Engineer: The target is an IPT/TIG domain-containing protein from Streptomyces.

Target sequence: MALAGAAGPVTLTVTTPGDTSTLQRAYFHVNTPVLIGVAPPSGPLSGGNTVTLTGVHLIEATAVRFGTTAATAFTVVSDTRITAVVPAGVAGPTGVTVTTAGGTSNAVSYLYLPAPSSRL

Starting minibinder: MYSFQEVKKKFSDEEFEENADDIQKVYNDIVAESGSSGGSDEEIQQRLLQRMLQIMEERREEKKK

This is the structural model for those sequences.
Amino acid sequence: MALAGAAGPVTLTVTTPGDTSTLQRAYFHVNTPVLIGVAPPSGPLSGGNTVTLTGVHLIEATAVRFGTTAATAFTVVSDTRITAVVPAGVAGPTGVTVTTAGGTSNAVSYLYLPAPSSRL
Amino acid sequence: MYSFQEVKKKFSDEEFEENADDIQKVYNDIVAESGSSGGSDEEIQQRLLQRMLQIMEERREEKKK
């Protein structure tokens, strides 16, 4: 006695030849985001400031990260521009990435600076 | 070393949009060339800026006719 009464063919297409450049282009037919830079390239380690990310293919962005920490907020302005609110971080250089349906971008460098003391 | 802040001031958002496909191609080429031997994030970014500036400046020169 057969289950559901039908045995259909299972079509499984495996098209992974092991060539990463060819696989990337044929794999999803979607553009991967590319970041060109961030401006300003530095800011207070306390965060809360706003920066502009410039790149290409950004319109579908779902996440922006400063190192491992998600941006406090971000707004996709256009396919070439995102504004993001910088989260708190540690002093030093950190990589900034954008994630879309096409994948995760390259990293651009952002420098966290100590906030000036205003207690005096 | 190339400064993105200067590049951003030099070119409009429209110019970045016009060259988006070419910028993507240049980035893909740089990644393929870098492999494991030349693939630091900072180095890749500098090469991207250099090549995209050449393309965009050449396009501006062609428009001067």

Analyst: All structures and binding outcomes discussed here are computed predictions, not measurements.

Engineer: What does F16Y, in the binder's second helix, do?

Analyst: Predicted binding is far weaker. F16 rests against the target's I36, T54 and T80, whereas the tyrosine candidate cannot be placed reliably. Tyrosine adds only a hydroxyl, so this site may lack the room or a hydrogen-bonding partner for it.

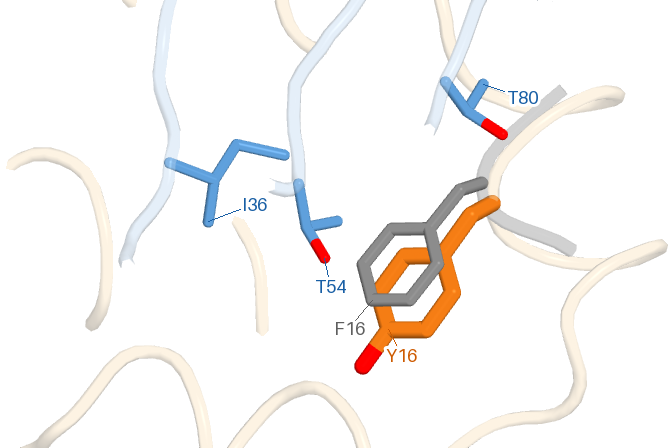
F16Y overlaid on the earlier pose, with the old side chain gray, the new one orange and target I36, T54 and T80 blue. Throughout, dashed lines are the polar contacts of just the one model drawn; the text counts only contacts that most of the models share.

Engineer: How about F16I, I23L and Q24S, all in that helix?

Analyst: Predicted affinity decreases sharply, and no dependable pose emerges. Besides F16, this alters I23, which touches target I36 and V56, and Q24, which hydrogen-bonds to target H57. Shorter or differently branched side chains may miss these partners, but the effects cannot be separated.

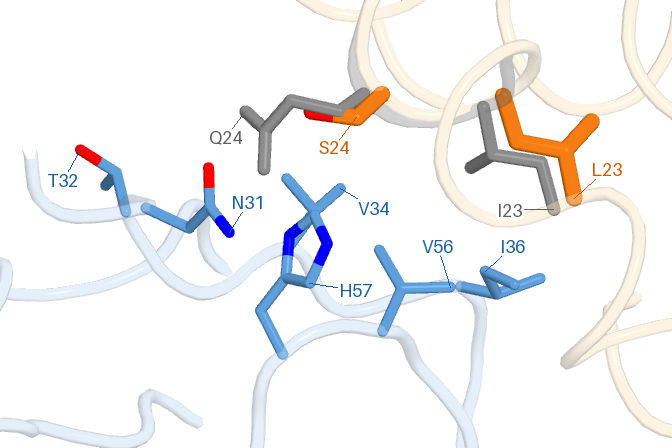
Q24S and I23L overlaid on the earlier pose, near target I36, V56 and H57.

Engineer: And V31K in helix 2 with D41M in helix 3?

Analyst: Predicted binding is stronger, making this the running best. D41 touches target A107, while methionine also reaches G95 and S109. A longer, uncharged chain plausibly covers that patch better. Binder position 31 has no lasting contact either way, though it could still contribute.

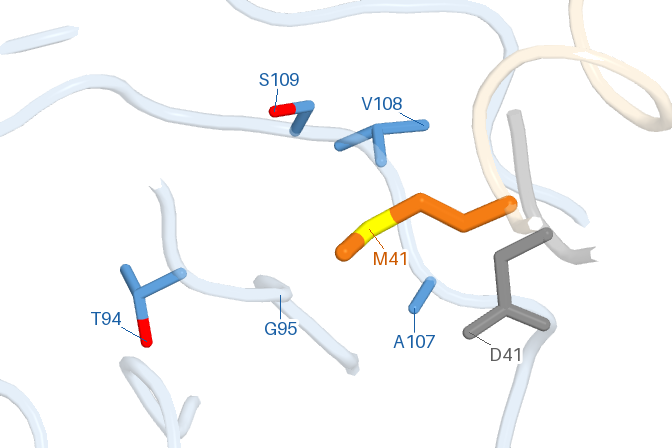
D41M beside target G95, A107 and S109.

Engineer: Building on that, what about D13K and F16W in helix 2?

Analyst: There is a large decrease in predicted affinity, with no trustworthy pose. D13 forms a salt bridge with target R81, which lysine would probably repel. Tryptophan may also be too bulky for the phenylalanine site. Either could be responsible.

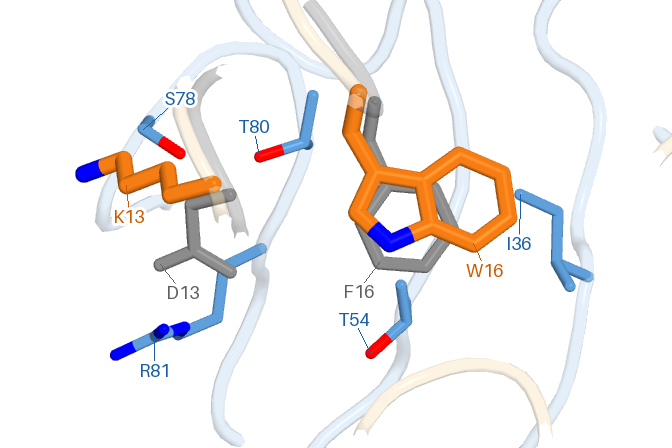
F16W and D13K overlaid on the earlier pose, near target I36, T54, T80 and R81.

Engineer: What happens with I23W, Q24T and Y27K, further along that helix?

Analyst: Predicted binding is much weaker, and the binder's placement becomes uncertain. Beforehand, I23 meets target V56, Q24 bonds to target H57, and Y27 lies against target V34 and N106. Added bulk, shorter reach and a charge beside valine could each disturb the fit.

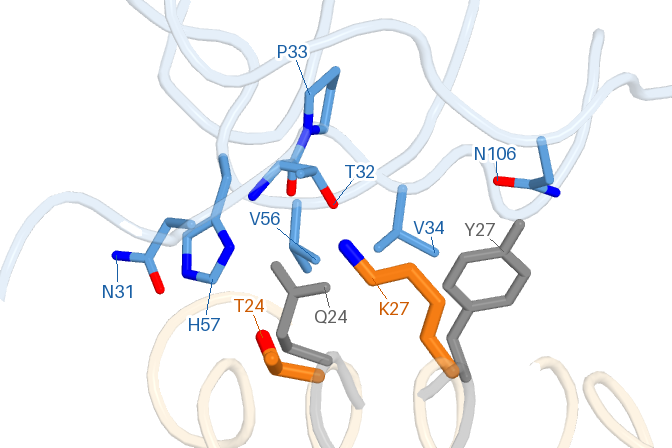
Y27K and Q24T overlaid on the earlier pose, near target V34, H57 and N106.

Engineer: What about G35K, in a binder loop?

Analyst: Predicted affinity is essentially unchanged, so the running best keeps glycine. Neither residue consistently touches the target, which may explain the indifference.

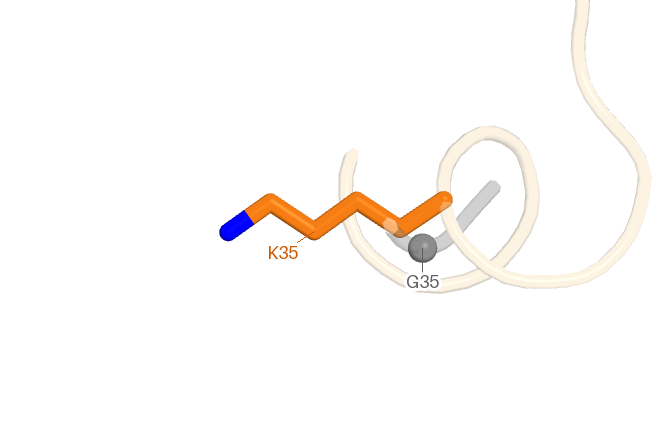
G35K, with no target residue near enough to show.

Engineer: How do I23M and Q24R fare alongside L49I in helix 3?

Analyst: Predicted binding is far weaker, without a reliable pose. I23 and Q24 normally engage target V56 and H57, while L49 only grazes target I36. Arginine may fit poorly where glutamine hydrogen-bonds, but this candidate does not isolate it.

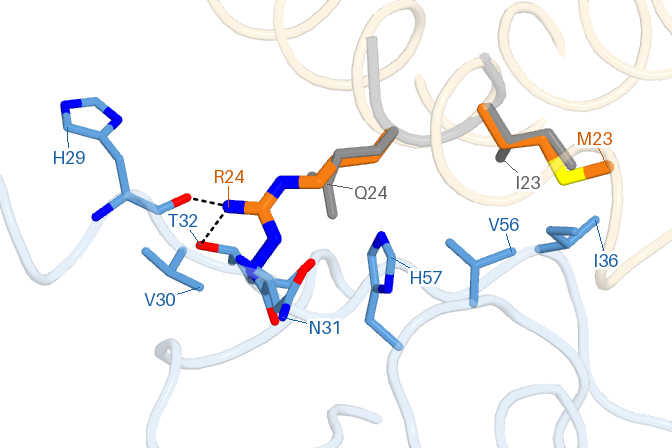
Q24R and I23M near target N31, T32, V56 and H57.

Engineer: Take Q5M, A20F and L48I, one in each helix.

Analyst: Predicted affinity decreases greatly, and the new contacts cannot be trusted. In the running best, Q5 brushes target P41, A20 sits against target V56, and L48 meets target I36. One possibility is that phenylalanine crowds a gap suited to alanine.

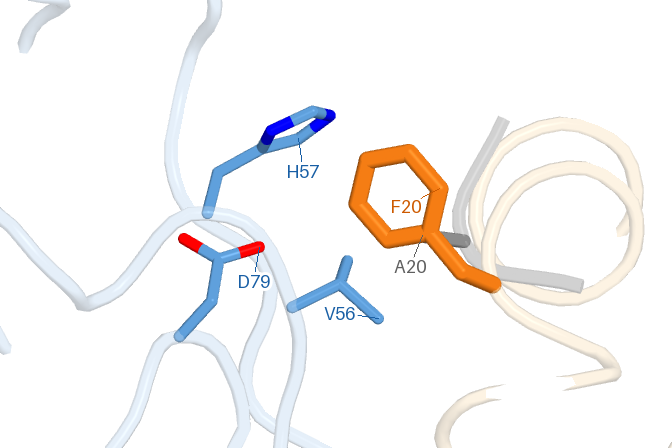
A20F near target V56, H57 and D79.

Engineer: What do A20L and M41A do together?

Analyst: They make predicted binding much weaker. The pose shifts, with position 20 trading target V56 for T80, which binder F16 and E17 no longer touch. A41 meets only target N106 instead of G95, A107 and S109. New contacts from binder Q5 to target V38 and P41, and binder K8 to target A39, apparently cannot compensate. Both crowding at 20 and lost coverage at 41 are plausible causes.

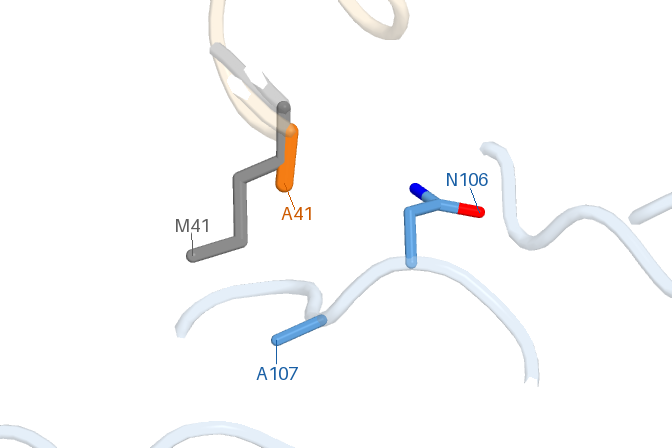
M41A near target N106 and A107, with the old binder overlaid on the new pose.

Engineer: And Y27M in helix 2, with E42M and E57L in helix 3?

Analyst: Predicted affinity increases, and all three enter the running best. M27 keeps tyrosine's contacts with target V34 and N106. Position 42 gives up a hydrogen bond to target S109 and now only skims it, while 57 has no steady contact before or after. Binder I23 gains target V34, and binder Q24 gains target N31 and V34. Flexible methionine may let helix 2 settle closer, but no single substitution can take the credit.

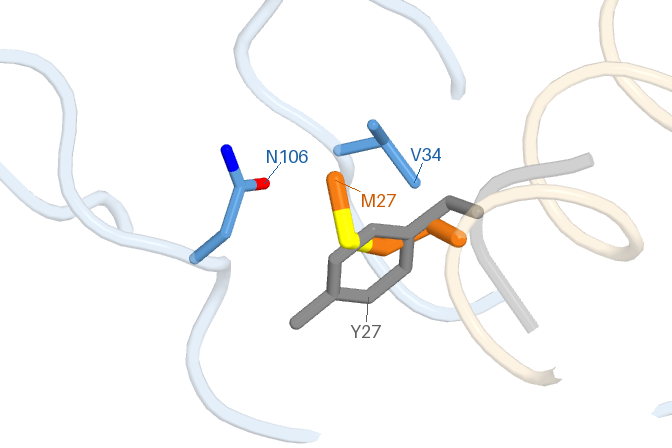
Y27M beside target V34 and N106.

Engineer: What follows from E17Q and A20I in helix 2?

Analyst: Far weaker predicted binding, with no convincing pose. E17 lies against target T80 and A20 against target V56. Every enlargement of A20 so far fares badly, suggesting tight space, although each comes with other substitutions.

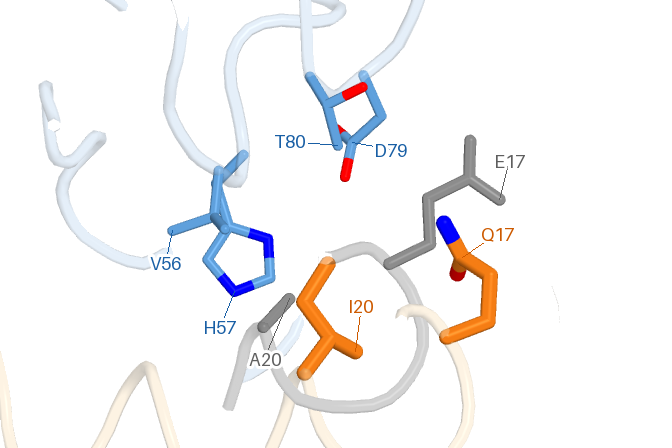
A20I and E17Q near target V56, H57 and T80.

Engineer: How about F4M and Q5K in helix 1, plus I23Y?

Analyst: Predicted affinity decreases steeply, leaving the pose unresolved. F4 covers target I36, G37, V38 and T54, Q5 just reaches target P41, and I23 meets target V34 and V56. Losing a flat ring over the strands could hurt, as could forcing tyrosine against those valines.

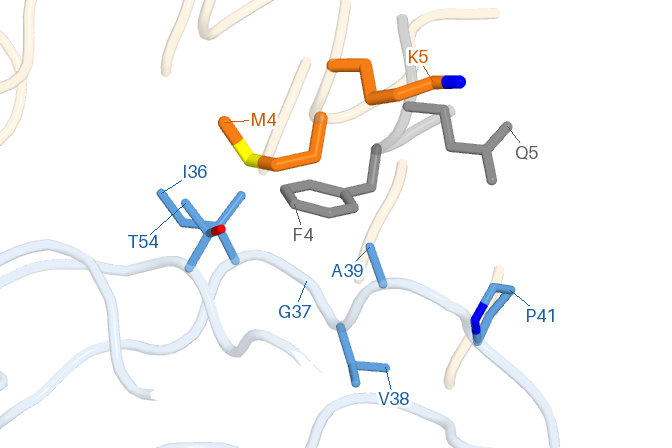
F4M and Q5K near target I36, G37, V38, P41 and T54.

Engineer: What does Q45E, in helix 3, do alone?

Analyst: Predicted binding is weaker. Q45 hydrogen-bonds to the backbone of target I36, whereas glutamate bonds to target S109 and touches V108. Binder D21, I23 and Q24 also lose contacts with target H57, V34 and T32, respectively. Glutamine's amide can donate a hydrogen bond and charged glutamate cannot, which may explain the switch.

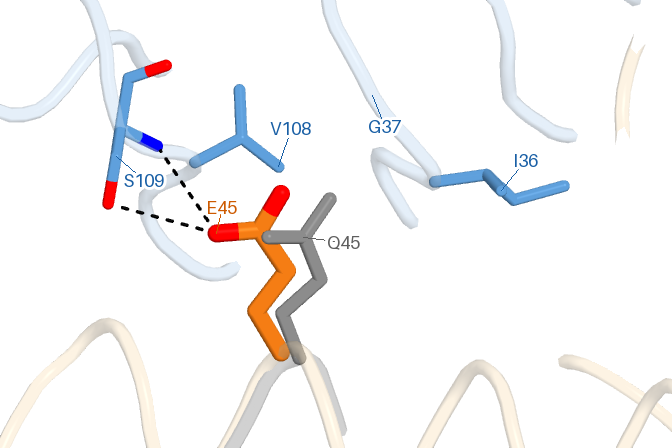
Q45E near target I36, V108 and S109.

Engineer: And K25E, a charge reversal in helix 2?

Analyst: Predicted binding stays about the same, so it is not carried forward. Neither side chain holds a target contact, so charge there probably matters little.

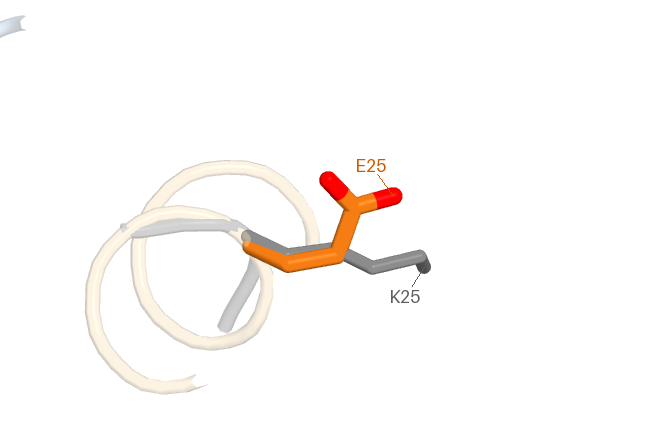
K25E, with no target residue within drawing range.

Engineer: What about M1S, at the binder's N-terminus?

Analyst: Predicted affinity increases, giving a new running best. Neither methionine nor serine steadily touches the target, so the contacts do not explain this gain.

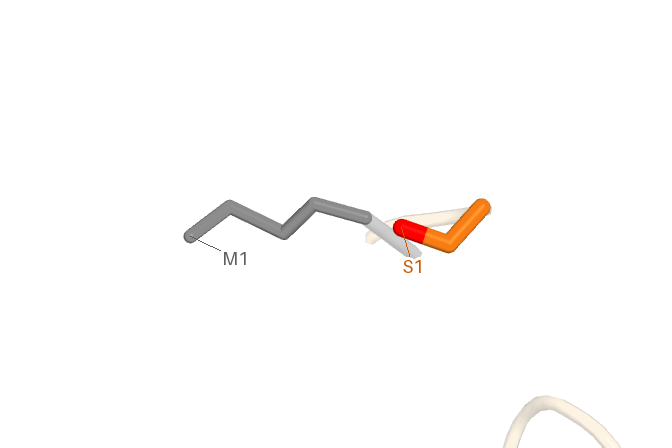
M1S, with no target residue close enough to appear.

Engineer: How does Q45E behave on this background?

Analyst: Again predicted affinity decreases. Position 45 exchanges its bond to the target's I36 backbone for contacts with V108 and S109. The repeat suggests that the original bond is worth more than the new bonds to S109.

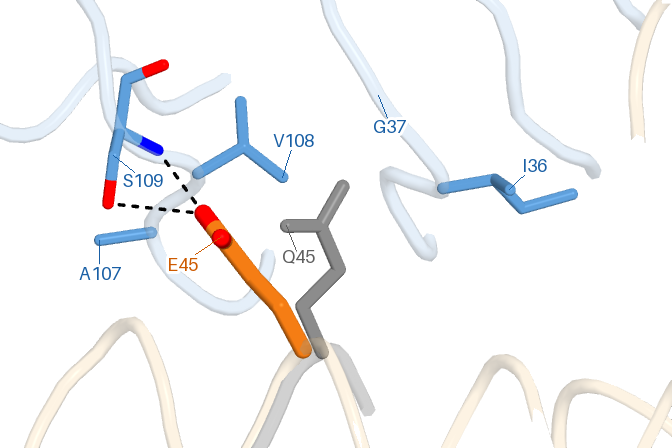
Q45E near target I36, A107, V108 and S109.

Engineer: And Q45E combined with L49N, a helical turn away?

Analyst: Predicted binding is far weaker. E45 makes the same switch, and position 49 still only grazes target I36. Binder D21 loses its bond to target H57, and binder Q24 loses target N31 and the V30 backbone. Since Q45E alone costs less, L49N appears to add harm, perhaps by putting a polar group where the helices need a hydrophobic one.

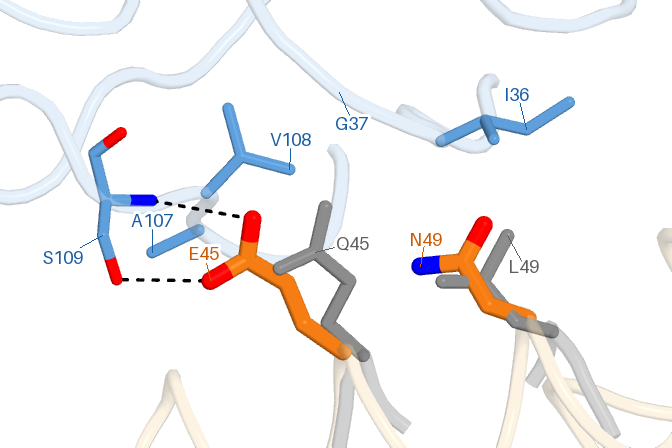
Q45E and L49N near target I36, V108 and S109.

Engineer: Which design is best overall?

Analyst: The one carrying M1S, Y27M, V31K, D41M, E42M and E57L. Its predicted binding is far stronger than the starting design's, and its interface is modelled with confidence.

Final sequence: SYSFQEVKKKFSDEEFEENADDIQKVMNDIKAESGSSGGSMMEIQQRLLQRMLQIMLERREEKKK

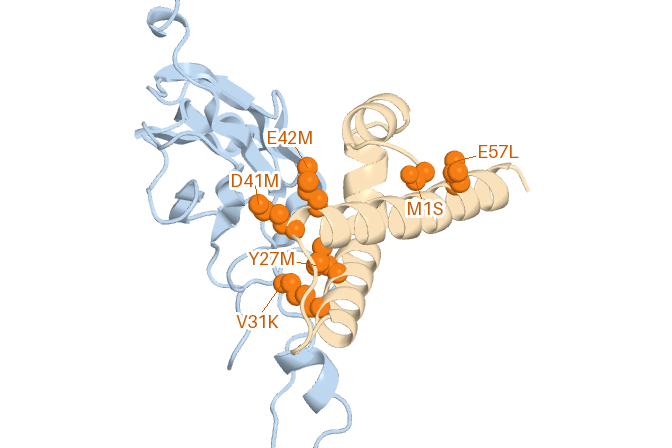
The final complex, with the target pale blue, the binder pale orange and side chains that differ from the start as orange spheres.

Engineer: What does this target want from a binder?

Analyst: The predictions favor hydrophobic cover around target I36, supplied by binder F4, F16, L48 and M52. Binder I23 and M27 extend it over target V34, small A20 fits against target V56, and long, uncharged M41 spans target T94, G95, A107 and S109. They also favor specific polar partners: binder D13 for target R81, binder D21 and Q24 for target H57, Q24 again for the target's V30 to T32 loop, and binder Q45 for the target's I36 backbone.

The clearest things to avoid in the binder are tyrosine at 16 and glutamate at 45, since each alone weakens predicted binding. Bulk at 20 or 23, lysine at 13, alanine at 41, asparagine at 49 and replacing F4 or Q24 also look unfavorable, though that evidence comes from combined substitutions.